The target is the HVO-0163 N-terminal HTH domain-containing protein from Pyrobaculum.

Target sequence: MTGASILHYLRTCPGPHFRELVRELSLPVGTAQYWVTKLLQTREIYVVDLAQRPRYFPSGLDEVTAAAIYVVREARLRPSVVRQLATYVSREALRRAVAYPCVQRDLVDVFMELFWQL

Starting antibody Fv, numbered sequentially along each chain: VH: EVKLLESGPGLVAPSESLSITCTISGFSLTNFSVSWIRQPPGKGLEWLGVIFSNGKKLFNSLFKSRLSITRDNSKSQVFLEMDSLQTDDTAMYYCAKLALFRIINYWGQGTSVTVSS VL: EIVMTQSPKFMSTSIGDRVNITCKATQNIKGPVTWYQQKPGQSPQALIFLASQRFTGVPARFTGSGSGTDFTLTINNVKSEDLADYFCLQNFNGLMTFGSGTKLEIK

Here is the predicted structure of the unmutated complex.
């Protein structure tokens, strides 16, 4: 039940922080941690943590698209890291990333940052 | 707890082939890429090639003609094969995990390969 | 063809000192210089990515800087456990070139 709800959320809105999962699914923290740990152990999801900023992704999402999602979603929080990482995001990967509605909502911040730099 | 463990033959005769197995745990090969690197004794690091999470491969041009990289996702194993070994192929051989953006974040412990008659 | 040259090749320092290790590229590198530490008898360990960002668990006394062709790893307040070889790495489109390496010894 709860594990399937988390997995479904990640397939429709990939790359959230743990806090977003808790908030969006209205889960007790201990319950969310238990099921995230279980999903990681069964490899149904994976985590990317590049500086104590872990983001969660459903298995099967290719690494190029996941990287683009990471860049878009970090833009509002870590502009200096995002600026460096954005040199590795192709136009096609960005297009696939913004096909996810939650990623599209963050696009304004990324577009403004990229525009000011290039 | 990401781990990579290389297993190879230790000693190889000149002109023979090398096969090394990298067994991984703590991540899935369908999600992250694995790269091969070697280090000759007392020397620096040499990149050999990579197998990406989608199965596509890229090789160092200096080694491309005699390298093969394959994997078995169900066994969590990546394989390096190198043909026509000579004594200057003596090295410690590593496999390494790539994070997003093709950044190496974890290395295996390495396996020593000596090419000698 | 990008060649990564490190300086110095060898350095002997005292506990508490500040150490700078440089890595120079033959061409302008657009971003992802990574630094690794290799302690004696061990495999490399990740320190810094994107020239200046620490990997999780790396002490704050390790800092990275630089852009273009010139990059620096700085170790502040050197400790005995910092005895190691240090390597920079350029990763461009999956192609990788390692720096020549720097051996750090502690007096």
């Amino acid at each position: 039940m709860t594990g399937a709800s988390i997995l479904h959320y990640l397939r429709t809105c990939p790359g959230p922080h743990f806090r977003e999962l808790v908030r969006e699914l209205s889960l007790p923290v201990g319950t969310a941690q238990y099921w995230v740990t279980k999903l990681l152990q069964t490899r149904e999801i994976y985590v990317v943590d590049l500086a104590q900023r872990p983001r969660y992704f459903p298995s099967g999402l290719d690494e190029v698209t996941a990287a683009a999602i990471y860049v878009v979603r970090e833009a509002r929080l870590r502009p200096s890291v995002v600026r460096q990482l954005a040199t590795y995001v192709s136009r096609e990967a960005l297009r696939r990333a913004v096909a996810y509605p939650c990623v599209q909502r963050d696009l304004v911040d990324v577009f403004m940052e990229l525009f000011w730099q290039l | 707890e990401v781990k990579l463990l290389e297993s190879g033959p230790g000693l190889v005769a000149p002109s023979e082939s090398l096969s090394i197995t990298c067994t991984i745990s703590g991540f899935s090969l369908t999600n992250f890429s694995v790269s091969w690197i070697r280090q000759p004794p007392g020397k620096g690091l040499e990149w050999l090639g990579v197998i990406f999470s989608n199965g596509k491969k890229l090789f160092n041009s200096l080694f491309k003609s005699r390298l093969s990289i394959t994997r078995d996702n169900s066994k969590s194993q990546v394989f390096l094969e190198m043909d026509s070994l000579q004594t200057d192929d003596t090295a410690m051989y590593y496999c390494a995990k790539l994070a997003l953006f093709r950044i190496i974040n974890y290395w295996g412990q390495g396996t020593s390969v000596t090419v000698s008659s | 063809e990008i060649v990564m040259t490190q300086s110095p090749k060898f350095m002997s320092t005292s506990i508490g000192d500040r150490v700078n290790i440089t890595c120079k590229a033959t061409q302008n590198i657009k971003g992802p210089v990574t630094w690794y530490q290799q302690k004696p008898g061990q495999s490399p360990q990740a320190l810094i990515f994107l020239a200046s960002q620490r990997f999780t668990g790396v002490p704050a006394r390790f800092t990275g800087s630089g852009s273009g062709t010139d990059f620096t790893l700085t170790i502040n307040n050197v400790k005995s456990e910092d005895l190691a070889d240090y390597f920079c790495l350029q990763n461009f489109n999956g192609l990788m070139t390692f720096g020549s390496g720097t051996k750090l010894e502690i007096k």

Every structure and binding outcome here is computed, and nothing has been measured.

The heavy-chain S33R mutant is predicted to bind far worse than the starting design. S33, in CDR-H1, hydrogen bonds to target E63. Arginine might seem a natural partner for glutamate, but the mutant has no reliable pose, probably because the long side chain cannot fit where serine does.

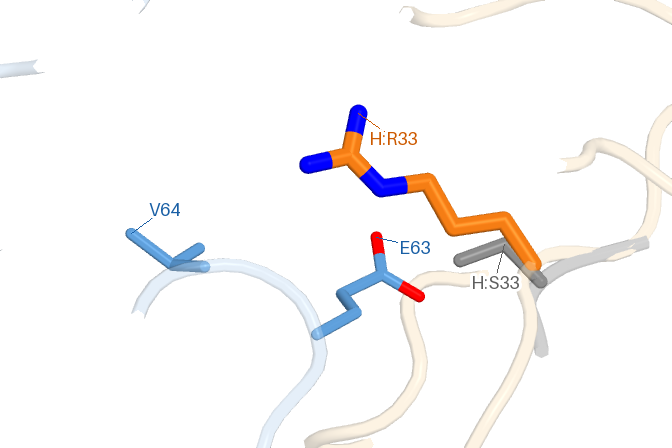
Heavy-chain S33R overlaid on the earlier pose near target E63 and V64, with the old side chain gray, the new one orange and the target blue. Each close-up shows one of several predicted models, with close polar atoms joined by dashes; the description keeps to bonds found in a majority of the models.

For heavy-chain N54D, the predicted outcome against the starting design is a gain, making it the current lead. Neither residue holds a steady target contact at this CDR-H2 position, and light-chain L50 loses its packing against target Q84. The contacts don't explain the improvement.

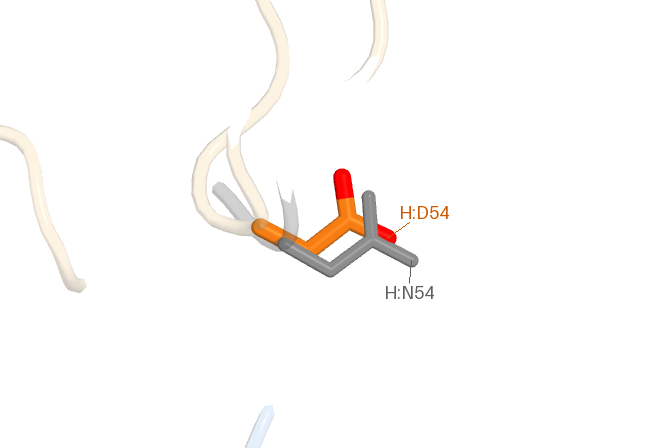
Heavy-chain N54D, with no target residue close enough to draw.

Consider heavy-chain I103S. Relative to the current lead, predicted affinity drops sharply. I103, in CDR-H3, only grazes target L50, yet with serine the model finds no dependable binding mode. The isoleucine may support the loop's shape or shield a greasy patch, which a small polar residue would do poorly.

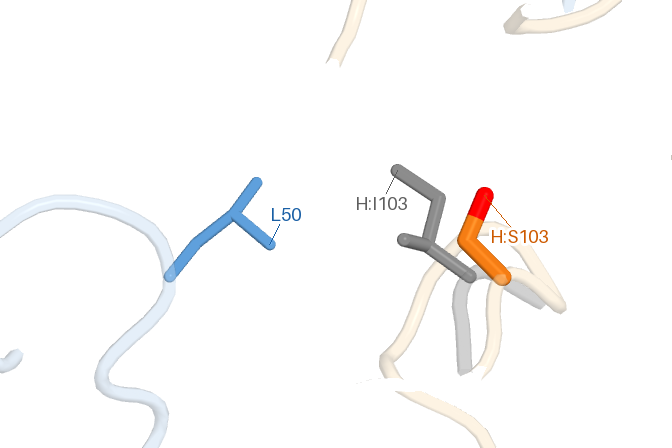
Heavy-chain I103S overlaid on the earlier pose beside target L50.

The light-chain L50R mutant is modelled as binding much worse than the current lead. This CDR-L2 leucine rests against target L85 and Y88, and with arginine the placement becomes uncertain. A long, charged side chain likely suits that hydrophobic helix surface badly.

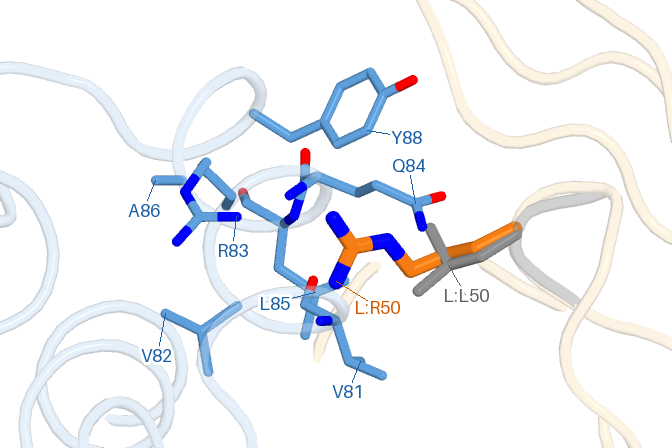
Light-chain L50R overlaid on the earlier pose near target V81 through A86 and Y88.

With heavy-chain N31H and A99V together, the computed result is a gain, and both carry forward. Like the asparagine, H31 packs against target Y46, but it also reaches target S59 and hydrogen bonds to it. V99 keeps alanine's contact with target L50.

Nearby, heavy-chain S33 adds a backbone hydrogen bond to target E63. Heavy-chain L100 trades target E63 and A66 for target L50 and a backbone hydrogen bond to Y88, while heavy-chain F101 leaves target Y70. The interface seems to resettle, and neither change can be credited alone.

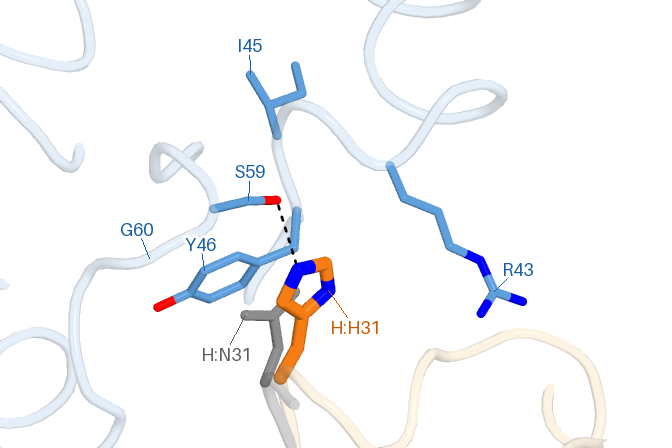
Heavy-chain N31H with target R43, I45, Y46, S59 and G60.

Take heavy-chain F101L. Predicted affinity is about level with the current lead, which stays. In the lead, this CDR-H3 phenylalanine lies against target E63, V64 and A67, and its backbone hydrogen bonds to E63. Leucine keeps only the E63 and V64 packing. Heavy-chain L100 also loses its bond to target Y88, but heavy-chain I103 picks up Y88 and heavy-chain S53 packs against target E63, which may compensate.

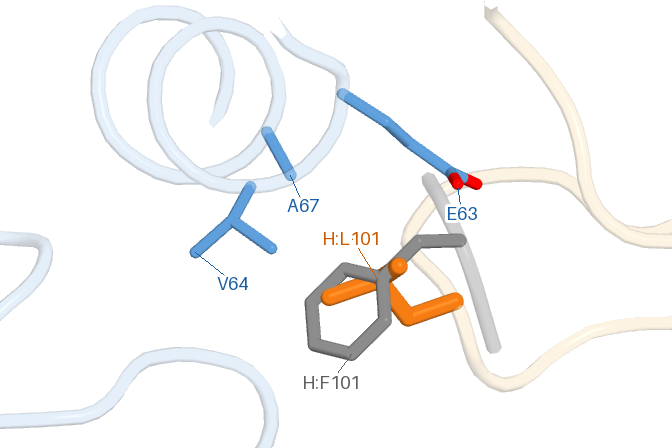
Heavy-chain F101L with target E63, V64 and A67.

The mutant combining heavy-chain F32R and light-chain F49S is expected to bind far worse than the current lead. F32 sits on target Y46 and V48, and the framework residue F49 sits on target L50. No trustworthy pose remains. Swapping either ring for a polar side chain could spoil that hydrophobic packing, and the blame can't be divided.

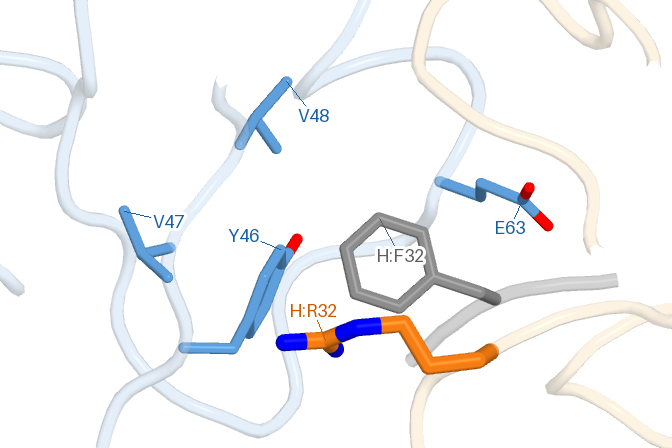
Heavy-chain F32R overlaid on the earlier pose near target Y46, V47, V48 and E63.

For heavy-chain F32V with S53L, the prediction against the current lead is a large loss. Valine offers less surface than F32 to target Y46 and V48, and leucine lacks the hydroxyl that lets S53 hydrogen bond to target E63. Either could explain why the model cannot place this mutant with confidence.

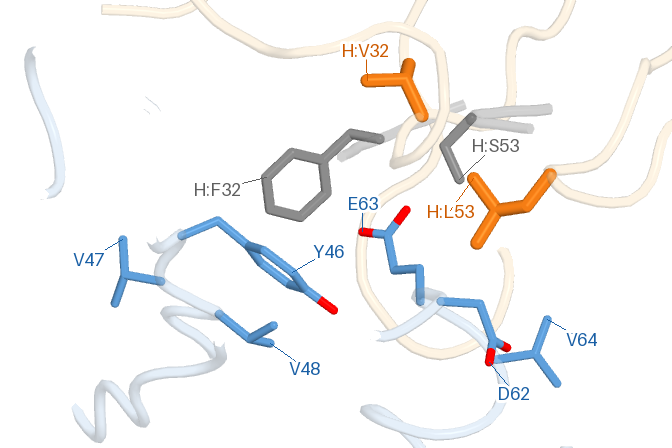
Heavy-chain F32V and S53L with target Y46, V47, V48, D62, E63 and V64.

Consider heavy-chain F101Y with light-chain N91D. Predicted affinity rises, and this becomes the current lead. Tyrosine keeps phenylalanine's packing on target E63, V64 and A67, and a hydrogen bond to the backbone of target Y88 replaces the one to E63. Light-chain position 91 has no steady target contact before or after.

Heavy-chain R102 now bonds to the backbone of target T87, and heavy-chain S53 engages target E63 more fully. Heavy-chain V99 and L100 let go of target L50, and L100 loses its bond to target Y88. The tyrosine hydroxyl is a plausible contributor, but its effect isn't separated from N91D.

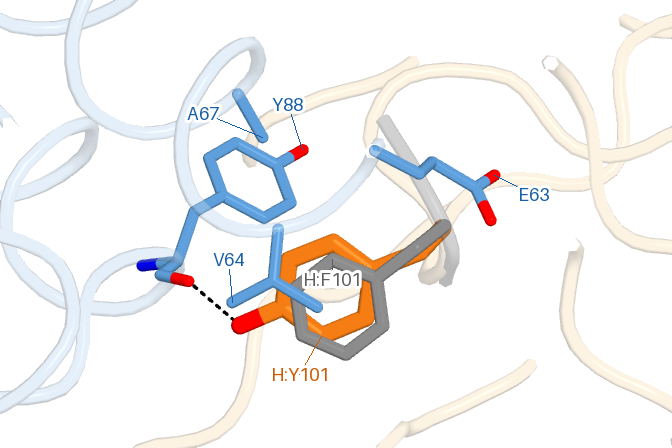
Heavy-chain F101Y with target E63, V64, A67 and Y88.

The mutant with heavy-chain F32L and L100V is predicted to bind far worse than the current lead. F32 covers target Y46 and V48, while L100 nestles against target A67, Y70 and Y88. Both replacements are hydrophobic but smaller, and no convincing pose emerges. Size and shape apparently matter at one or both sites.

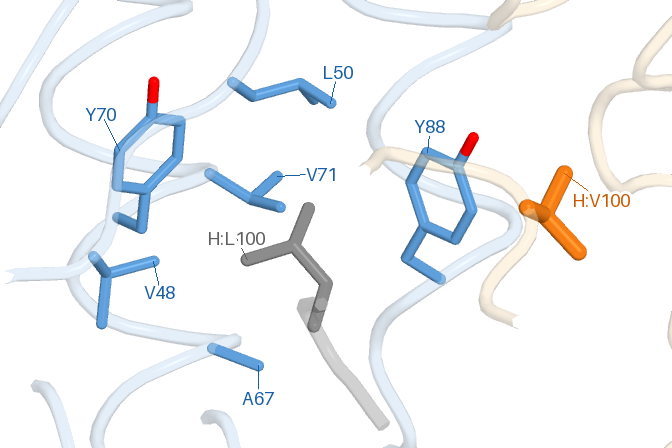
Heavy-chain L100V overlaid on the earlier pose near target V48, L50, A67, Y70, V71 and Y88.

For heavy-chain H31N with I103P, the computed outcome is a steep loss, with no settled pose. In the current lead, H31 contacts target Y46 and S59, and I103 packs on target L50 and Y88. Earlier designs tolerate N31, so I suspect the proline, which could distort CDR-H3, though this pair doesn't prove it.

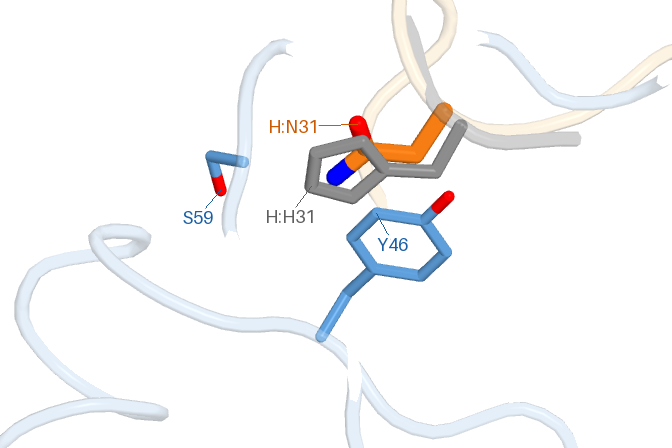
Heavy-chain H31N overlaid on the earlier pose near target Y46 and S59.

Take heavy-chain S28A with S33N. Modelled affinity falls far below the current lead's, and the binding mode becomes unclear. S28 only brushes target R43, whereas S33 hydrogen bonds to target E63 through both backbone and side chain. That makes S33N the likelier cause and, alongside S33R, suggests little room for a larger residue.

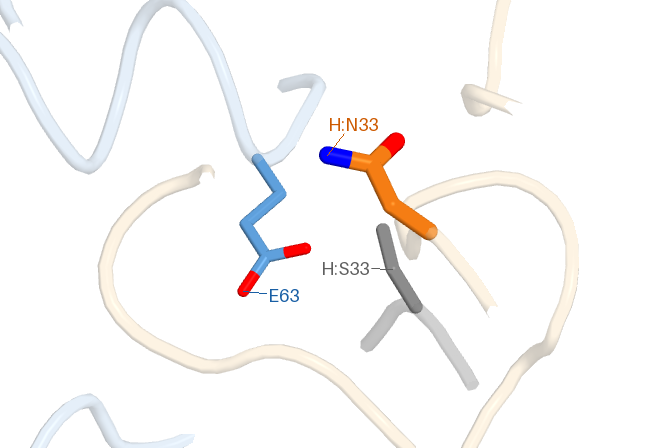
Heavy-chain S33N with target E63.

The heavy-chain L100R mutant is predicted to bind much worse than the current lead. Leucine fills a largely nonpolar spot among target A67, Y70 and Y88, and arginine yields no reliable pose. Burying a long, charged side chain there is presumably costly, even with target E63 nearby.

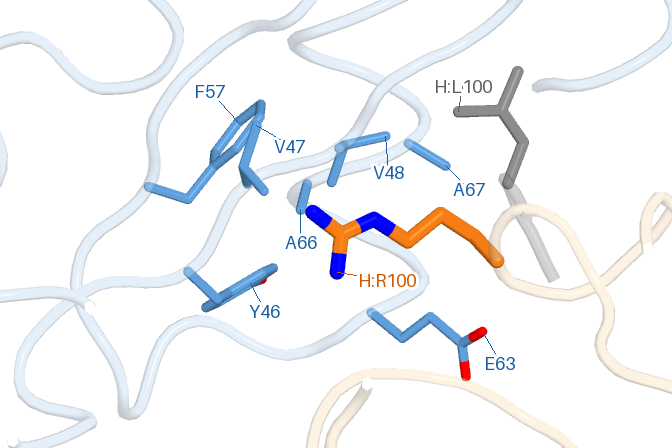
Heavy-chain L100R overlaid on the earlier pose near target Y46, V47, V48, F57, E63, A66 and A67.

For light-chain S52Y with R54K, the predicted outcome is a wash, so the current lead stays. Tyrosine packs against target Q84, which serine only skims, and lysine is as marginal a neighbor to target A51 as arginine. Heavy-chain V99 and L100 regain target L50 as heavy-chain I103 loses it. This edge of CDR-L2 seems tolerant, with no clear reward for the added contact.

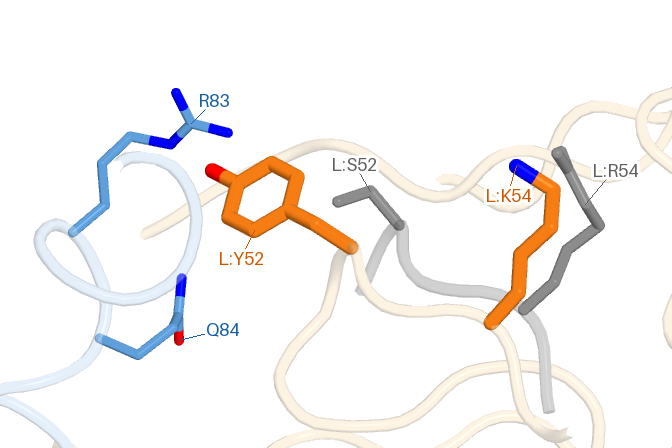
Light-chain S52Y and R54K with target R83 and Q84.

Consider heavy-chain S53N. Relative to the current lead, predicted affinity is greatly lowered. Asparagine still touches target E63, but serine's backbone and side-chain hydrogen bonds to it are gone. Light-chain L50 also loses its packing on target Q84, and renewed packing of heavy-chain V99 and L100 on target L50 doesn't make up the difference. Being polar is apparently not enough here, and serine's short reach probably sets the bonding geometry.

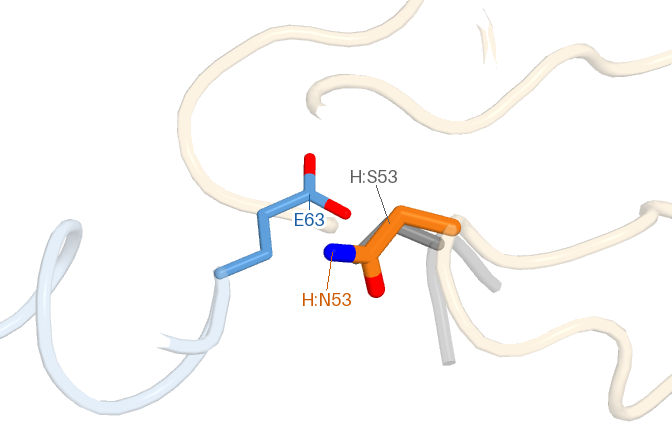
Heavy-chain S53N with target E63.

The best design overall carries heavy-chain N31H, N54D, A99V and F101Y plus light-chain N91D. It has a confidently modelled interface and is predicted to bind far better than the starting design.

Final sequence: VH: EVKLLESGPGLVAPSESLSITCTISGFSLTHFSVSWIRQPPGKGLEWLGVIFSDGKKLFNSLFKSRLSITRDNSKSQVFLEMDSLQTDDTAMYYCAKLVLYRIINYWGQGTSVTVSS VL: EIVMTQSPKFMSTSIGDRVNITCKATQNIKGPVTWYQQKPGQSPQALIFLASQRFTGVPARFTGSGSGTDFTLTINNVKSEDLADYFCLQDFNGLMTFGSGTKLEIK

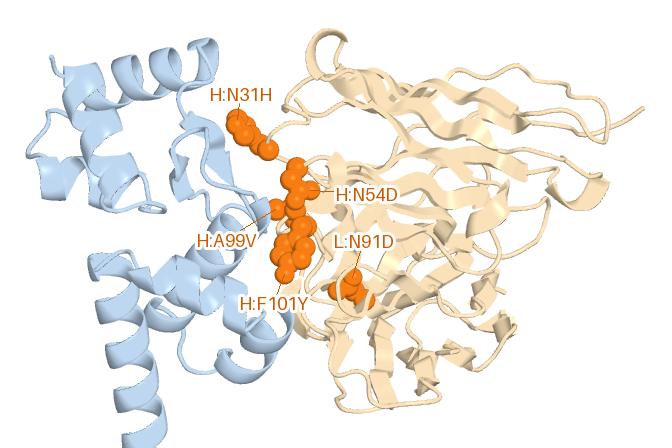
The whole final complex, with the target pale blue, the binder pale orange and side chains that differ from the start as orange spheres.

For this target, the predictions favor small hydrogen-bonding residues around target E63, namely serines at heavy-chain 33 and 53. They favor well-fitted hydrophobic side chains around that polar anchor: heavy-chain F32 on target Y46 and V48, heavy-chain L100 on target A67, Y70 and Y88, heavy-chain I103 and light-chain F49 on target L50, and light-chain L50 on target L85 and Y88. The evidence for F32 and F49 comes only from paired changes.

Heavy-chain 101 accepts leucine or an aromatic ring. The best design has tyrosine there and histidine at heavy-chain 31, each adding a hydrogen bond, though neither is tested alone. The predictions argue against enlarging the two serines, shrinking the central hydrophobic residues, or putting arginine into the packed positions.